Client: The target is a phosphoribosyltransferase domain-containing protein from Balneolaceae: MKLSDHEHAVCTSCLNEKFEEAWSRKSFSSSGVLLPEGITIQHALWNFDKGGHLQELLHQLKYNRLTGVGVDLGRQLGKSLLRNSLFTERIKSEKVTLIPVPLHAKKRRMRGYNQAFHIAKGVSEVTGLHIIKQDAVLRNKNTSTQTGFSIEKRRKNIEGAFDVVSISAIEDAVCVIVDDVFTTGATTFELAANLKKAGSKEIIIATVAQA

The starting nanobody is: EVQLVESGGGLVQPGGSLRLSCAASGRTSSIAAMAWYRQAPGKGRELVAGIFRGGITGYADSVKGRFTISRDNAKNTLYLQMNSLRPEDTAVYYCAAALPGEGPVKLRDPNSFNYWGQGTLVTVSS

Predicted structure:
Amino acid sequence: MKLSDHEHAVCTSCLNEKFEEAWSRKSFSSSGVLLPEGITIQHALWNFDKGGHLQELLHQLKYNRLTGVGVDLGRQLGKSLLRNSLFTERIKSEKVTLIPVPLHAKKRRMRGYNQAFHIAKGVSEVTGLHIIKQDAVLRNKNTSTQTGFSIEKRRKNIEGAFDVVSISAIEDAVCVIVDDVFTTGATTFELAANLKKAGSKEIIIATVAQA
Amino acid sequence: EVQLVESGGGLVQPGGSLRLSCAASGRTSSIAAMAWYRQAPGKGRELVAGIFRGGITGYADSVKGRFTISRDNAKNTLYLQMNSLRPEDTAVYYCAAALPGEGPVKLRDPNSFNYWGQGTLVTVSS
């Protein structure tokens, strides 16, 4: 779906009318999940609807290379972040870096793109915030769905899944982890732990949806 | 490749007003943030006010309530409206711009800004 001026790949006003906003100007966590030390804001643009339409949209984004849709969703996420006073107070006084959740190298070759990066592009276009260089945070090899791993091994594999290679944009920065969906937080919390270890001042999680 | 040219400085009495302008040219659609900095004689360069592409503004405490930063995107011009001027506002005022791809921006860190104008002198004296 496109706007009449053809600047967008999806009708964002239609989506805003269809989906329920999740975030709040006064709440640190839109999902209510307890946040690990160092993570101060968990912001999701929308809740999943009962009909599953948002979940299906994000599935199509992930697997059908809909980069323009990703950027359009990122613009909406960015606009919601600018309306969140908890978030905008950081922009006024801190350096703020967008960190799209890295895709594992194997999955990148299989799918050819990282939807989180395109969402972050949309956020950056609206806010002006810096996106970290793609090679500054790497996701370790062989996390390919963790098929064949026990529950204990899966947890351990996620805990060591990220490597911060370059700290210049992370050190003493508010790092905003960007992804399509927040569920249990396992992936974003592990990334947050590595960013904090690398010298991040504060971590914010920003996603298009929450489950 | 952004070029910045300031104007509007001058001599004004305490309590007076001035409006500074900064004309931007080049790749202005890429600008993530713009700011006014100032440097008084014998002192370091300090933030006066900044504005991000999304409209979020930040001000030095010493100018809050007296100065207003704004940007006209159609004219690619940054403004600083300075009211209730004081002798301690005397300084050379610089326009600065940052691009998002060249690192994160902290308004109070002049190293965040990649492009600078030549400056315009503001003198507040009775």
């Amino acid at each position: 779906m496109k706007l009449s001026d053809h600047e967008h790949a999806v009708c964002t006003s239609c989506l805003n009318e269809k989906f329920e906003e999740a975030w709040s100007r006064k709440s640190f966590s839109s999902s209510g999940v307890l946040l690990p030390e160092g993570i101060t804001i968990q912001h999701a643009l929308w809740n999943f609807d009962k009909g599953g339409h948002l979940q299906e949209l994000l599935h199509q984004l992930k697997y059908n290379r809909l980069t323009g849709v990703g950027v359009d969703l990122g613009r909406q996420l960015g606009k919601s972040l600018l309306r969140n006073s908890l978030f905008t107070e950081r922009i006024k006084s801190e350096k703020v870096t967008l960190i799209p959740v890295p895709l594992h190298a194997k999955k990148r070759r299989m799918r050819g793109y990282n939807q989180a990066f395109h969402i972050a592009k949309g956020v950056s276009e609206v806010t002006g915030l810096h996106i970290i260089k793609q090679d500054a945070v790497l996701r370790n090899k062989n996390t390919s769905t963790q098929t064949g791993f026990s529950i204990e091994k899966r947890r351990k594999n996620i805990e060591g899944a990220f490597d911060v290679v370059s700290i210049s944009a992370i050190e003493d920065a508010v790092c905003v982890i960007v992804d399509d969906v927040f569920t249990t937080g396992a992936t974003t919390f592990e990334l947050a732990a590595n960013l904090k270890k690398a010298g991040s001042k504060e971590i914010i999680i920003a996603t298009v949806a929450q489950a | 490749e952004v070029q910045l040219v300031e104007s509007g400085g001058g001599l004004v009495q305490p309590g007076g007003s001035l409006r500074l302008s900064c004309a931007a040219s080049g790749r202005t659609s890429s600008i993530a943030a713009m700011a006014w900095y100032r440097q008084a004689p014998g002192k370091g360069r300090e933030l006066v006010a900044g504005i991000f592409r999304g409209g979020i503004t930040g001000y030095a405490d010493s100018v809050k309530g007296r100065f207003t930063i704004s940007r006209d995107n159609a004219k690619n011009t940054l403004y600083l409206q300075m009211n209730s001027l004081r002798p301690e506002d005397t300084a050379v005022y610089y326009c600065a711009a940052a691009l998002p791809g060249e690192g994160p921006v902290k308004l109070r860190d002049p190293n965040s800004f990649n492009y600078w104008g030549q400056g315009t002198l503001v003198t507040v004296s009775s």

Consultant: All structures and binding changes here are computed by a model, not measured.

Client: Numbering each chain sequentially, does F52Y strengthen the nanobody's predicted hold on the target?

Consultant: No, predicted binding gets far weaker. F52, in CDR2, packs against target I91, whereas the tyrosine variant cannot be placed reliably. The added hydroxyl may be costly to bury beside that hydrophobic side chain. The starting design remains the reference.

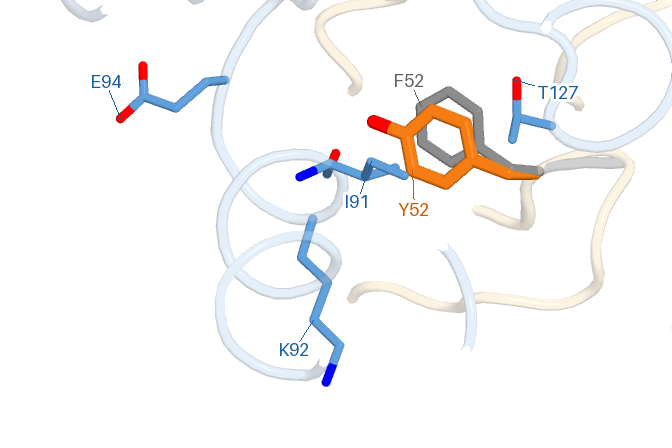
F52Y is overlaid on the reference pose, with the old side chain gray, the new one orange, and target I91, K92, E94 and T127 blue. The close-ups each come from a single predicted structure, whose polar contacts are dashed; a bond that most other predictions lack is treated as absent in the text.

Client: Is F52M expected to enhance or reduce affinity?

Consultant: It is expected to enhance it, and this variant becomes the reference. Methionine keeps the contact with target I91. It is hydrophobic like phenylalanine but flexible, so it may fit that surface better than either aromatic ring.

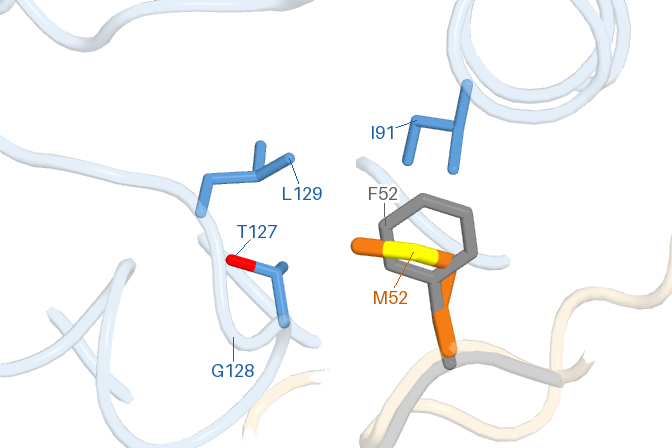
F52M is shown with target I91, T127, G128 and L129.

Client: Predict the consequence of G54N for target engagement.

Consultant: Probably much weaker engagement. G54 in CDR2 just grazes target L82, V126 and T127, and with asparagine no dependable complex emerges. There may be too little room for a side chain, particularly a polar one near leucine and valine.

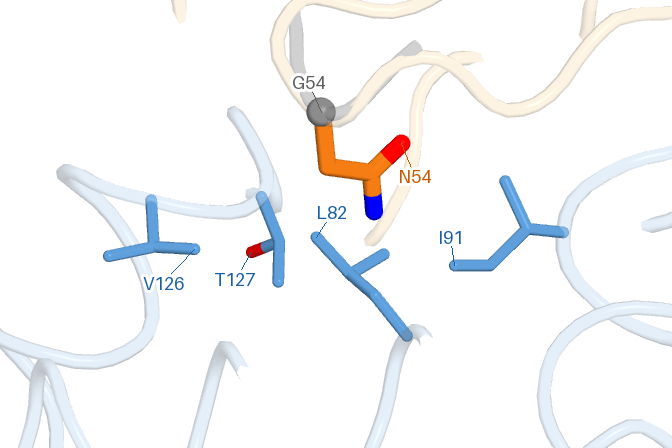
G54N is overlaid on the reference pose beside target L82, I91, V126 and T127.

Client: Say what R53L does to the modelled interaction.

Consultant: It loosens it greatly. R53 in CDR2 hydrogen-bonds to the backbone of target E125 and rests against G128. With leucine, the nanobody's placement becomes uncertain, plausibly because that side chain cannot donate a hydrogen bond.

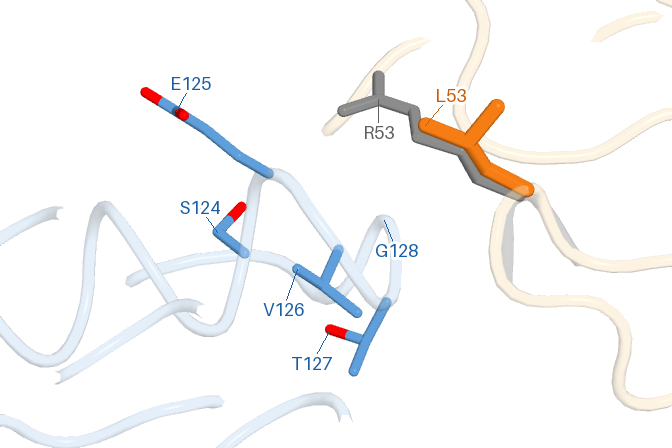
R53L is overlaid on the reference pose beside target S124 through G128.

Client: Does V105H strengthen the nanobody's hold in the prediction?

Consultant: No, computed binding gets far weaker. V105 in CDR3 lightly brushes target E94, K95 and V96, and histidine leaves no trustworthy binding geometry. Such faint contacts do not explain the loss, though a larger, more polar ring might disturb the loop.

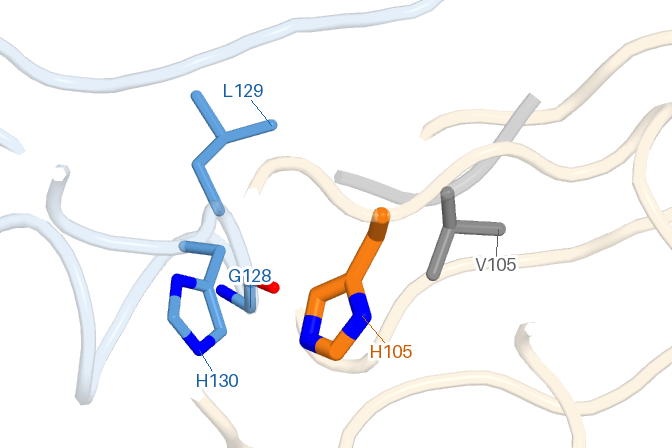
V105H is shown with target G128, L129 and H130.

Client: Is R53K expected to be affinity-enhancing or affinity-reducing?

Consultant: Expected to be neither, so the reference keeps arginine. Lysine preserves both the hydrogen bond to the target's E125 backbone and the packing against G128. Set beside leucine, this suggests that the position suits a long, positively charged hydrogen-bond donor.

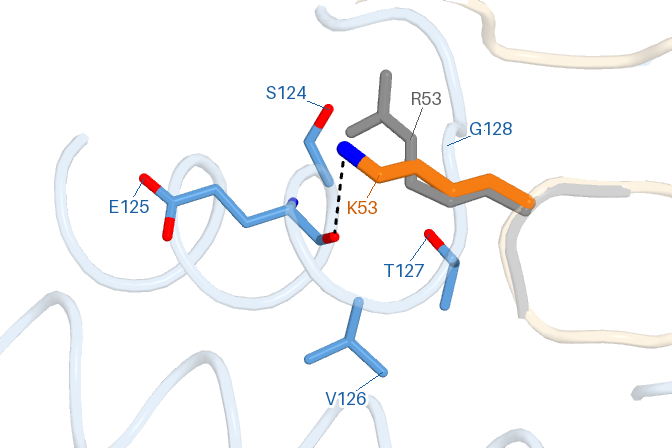
R53K is shown with target S124 through G128.

Client: What do you predict for target engagement with G103Y?

Consultant: Probably far weaker engagement. G103 in CDR3 makes only glancing contact with target H130, and the tyrosine variant finds no convincing placement. The loop may need glycine's backbone freedom, or may lack space for a ring.

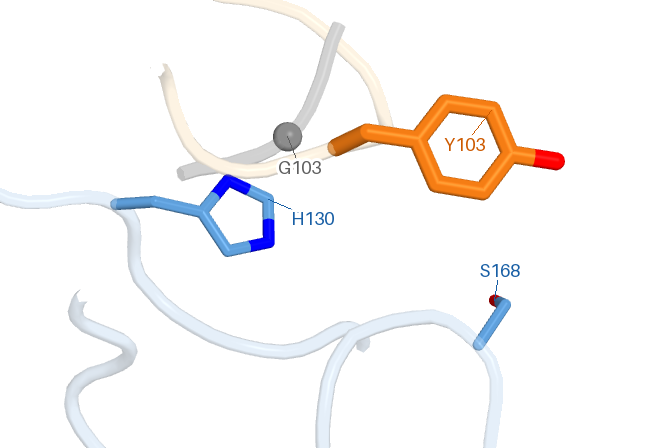
G103Y is shown with target H130 and S168.

Client: What does I56V do to the interaction?

Consultant: It tightens the predicted interaction and joins F52M in the reference. I56 in CDR2 lies against target L82, T88, I91 and K92, and valine keeps all of these except L82. Losing a contact does not itself explain a gain, but a branched hydrophobe shorter by one carbon may let the loop settle more comfortably against these helical residues.

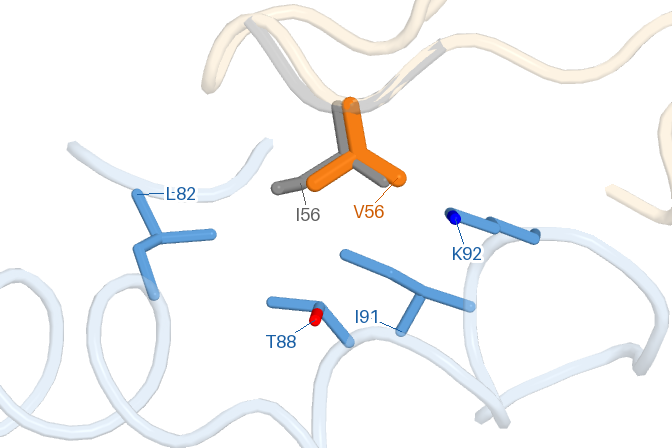
I56V is shown with target L82, T88, I91 and K92.

Client: Does K106E strengthen the modelled hold on the target?

Consultant: No, predicted binding gets weaker, so lysine stays. K106 in CDR3 packs against target E94 and K95, while glutamate retains only K95. The reversed charge is probably repelled by E94, which appears to outweigh any attraction to K95.

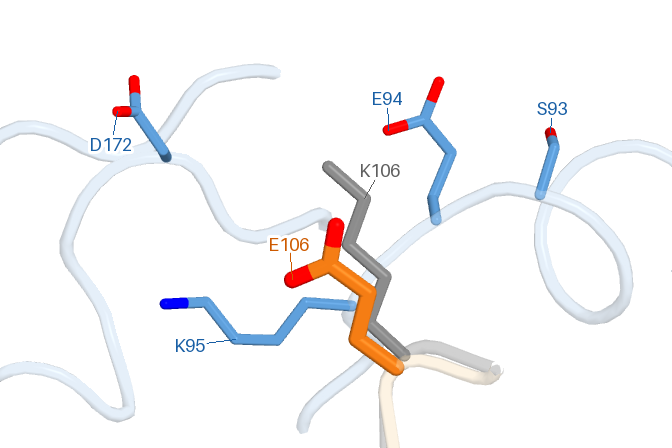
K106E is shown with target S93, E94, K95 and D172.

Client: Would you expect A32Q to enhance or reduce affinity?

Consultant: I expect it to reduce affinity sharply. A32 in CDR1 sits against target G128, and with glutamine the model cannot settle on a complex. Packing against glycine means approaching the target's backbone closely, which probably leaves room for a methyl group but not a long amide.

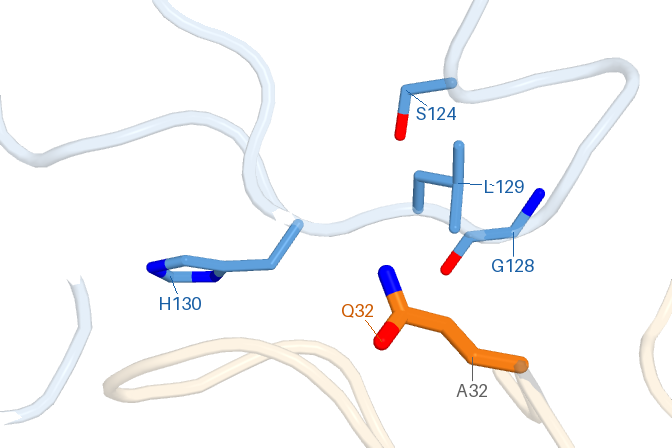
A32Q is overlaid on the reference pose beside target S124, G128, L129 and H130.

Client: Predict how G103Y affects engagement now that the reference carries I56V.

Consultant: Probably much weaker engagement again. Glycine still only skims target H130, and tyrosine again leaves the binding mode unresolved. The change in CDR2 apparently does nothing to ease the constraint in CDR3.

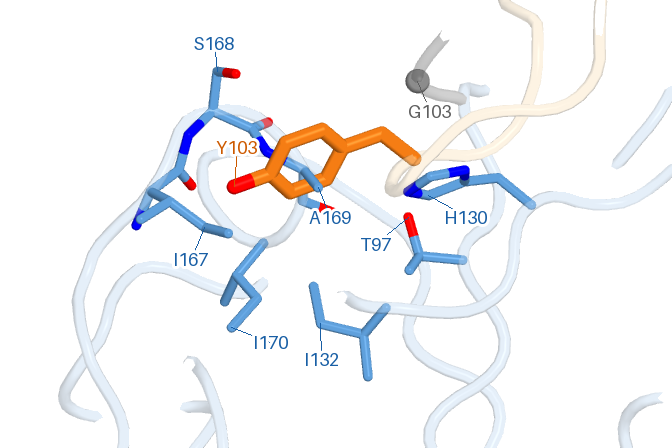
G103Y is overlaid on the reference pose beside target T97, H130, I132 and I167 through I170.

Client: Say what R53Y does to the interaction.

Consultant: It loosens the computed interaction severely. In the current reference, R53 hydrogen-bonds to the backbones of both S124 and E125 on the target and touches G128. Tyrosine yields no reliable arrangement. Its hydroxyl can donate a hydrogen bond, but a rigid, neutral ring probably cannot meet this helix end as arginine or lysine can.

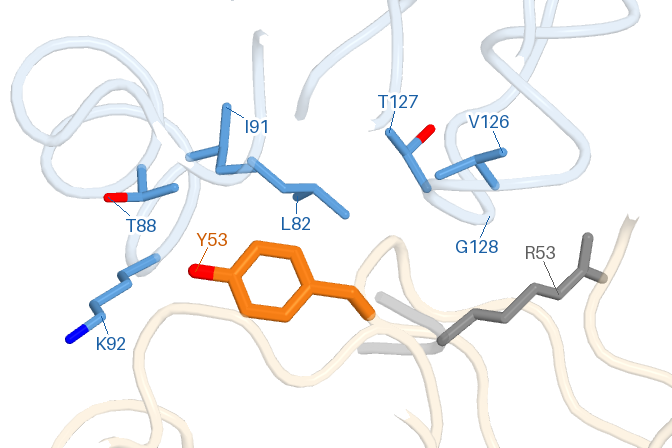
R53Y is shown with target L82, T88, I91, K92 and V126 through G128.

Client: Does G54T give the nanobody a stronger predicted grip?

Consultant: No, modelled binding gets far weaker. Glycine's light contact with target L82, V126 and T127 gives way to an uncertain placement. Since threonine and asparagine differ in shape yet fare alike, the likely need is for glycine's small size or the backbone angles it allows.

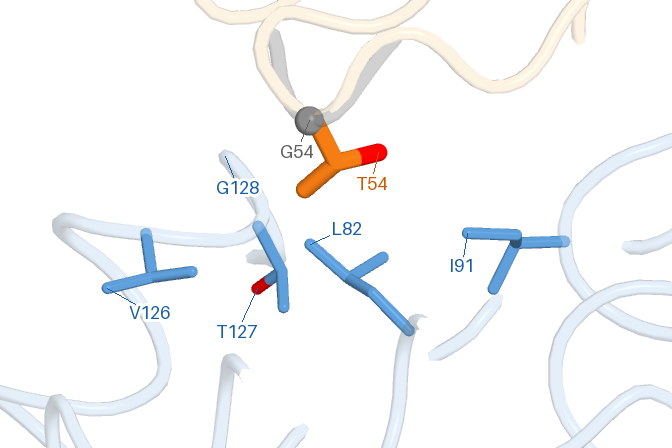
G54T is overlaid on the reference pose beside target L82, I91 and V126 through G128.

Client: Is P104L expected to raise or lower affinity?

Consultant: It is expected to lower it greatly. P104 in CDR3 rests on target K95, H130 and A169, whereas the leucine variant has no well-defined position on the target. Both residues are nonpolar, so proline's compact ring and its restraint on the backbone may be what matter.

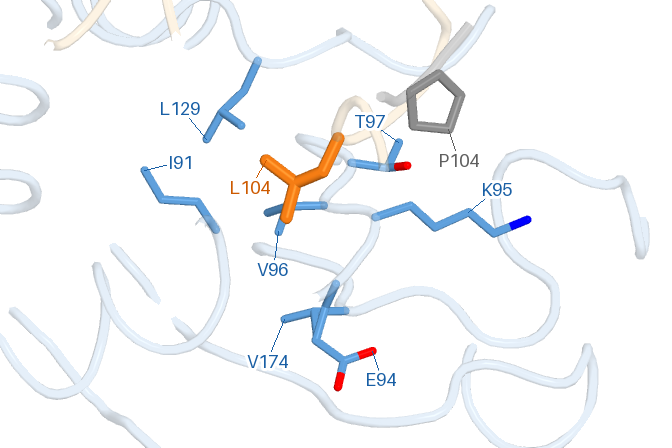
P104L is overlaid on the reference pose beside target I91, E94 through T97, L129 and V174.

Client: Predict the consequence of P100L for engagement.

Consultant: Probably stronger engagement, and this variant becomes the reference. P100 in CDR3 hydrogen-bonds through its backbone to target H130, while leucine instead packs against G128. The nanobody's R53 also loses its bond to the target's S124 backbone. The new packing, perhaps helped by a less constrained loop, seems to outweigh both losses.

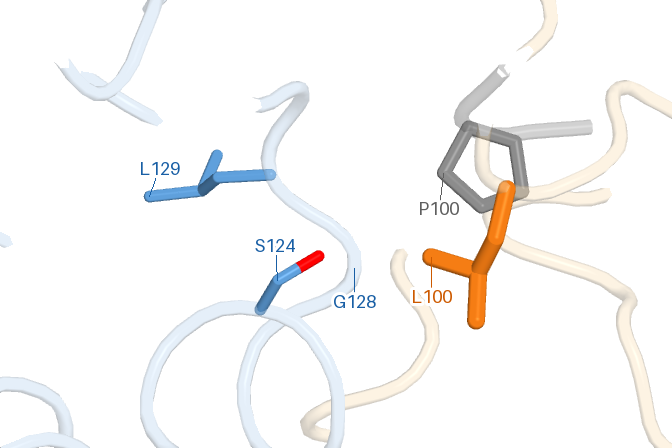
P100L is shown with target S124, G128 and L129.

Client: Which variant is best overall?

Consultant: F52M/I56V/P100L, which has a confidently modelled interface and is predicted to bind far better than the start. Its sequence is: EVQLVESGGGLVQPGGSLRLSCAASGRTSSIAAMAWYRQAPGKGRELVAGIMRGGVTGYADSVKGRFTISRDNAKNTLYLQMNSLRPEDTAVYYCAAALLGEGPVKLRDPNSFNYWGQGTLVTVSS

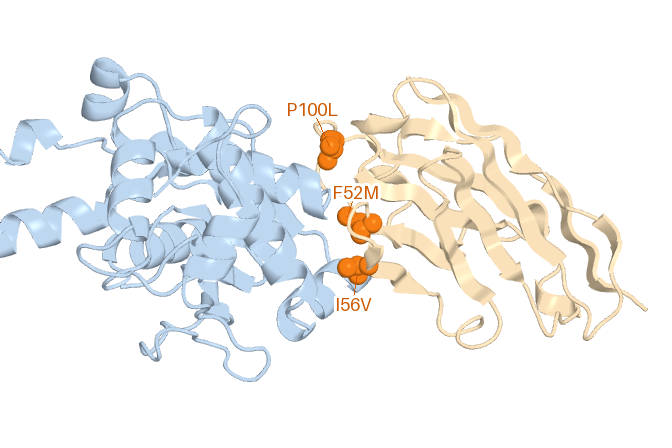
The final complex shows the target in pale blue and the nanobody in pale orange, with the F52M/I56V/P100L side chains as orange spheres.

Client: What does this target want from a binder?

Consultant: The predictions favor well-fitted aliphatic side chains in CDR2, with M52 against target I91 and V56 against T88, I91 and K92. Position 53 suits arginine or lysine, reaching the target's E125 backbone. Around target G128, they favor a small A32 and a hydrophobic L100. Further along CDR3, they favor the compact P104 against target K95 and H130, and the positive K106 beside target E94 and K95.

They disfavor tyrosine at 52, leucine or tyrosine at 53, glutamine at 32, leucine at 104 and a negative charge at 106. They also favor keeping the nanobody's G54, G103 and V105: these hardly contact the target, yet every larger replacement tried there brings a steep predicted loss.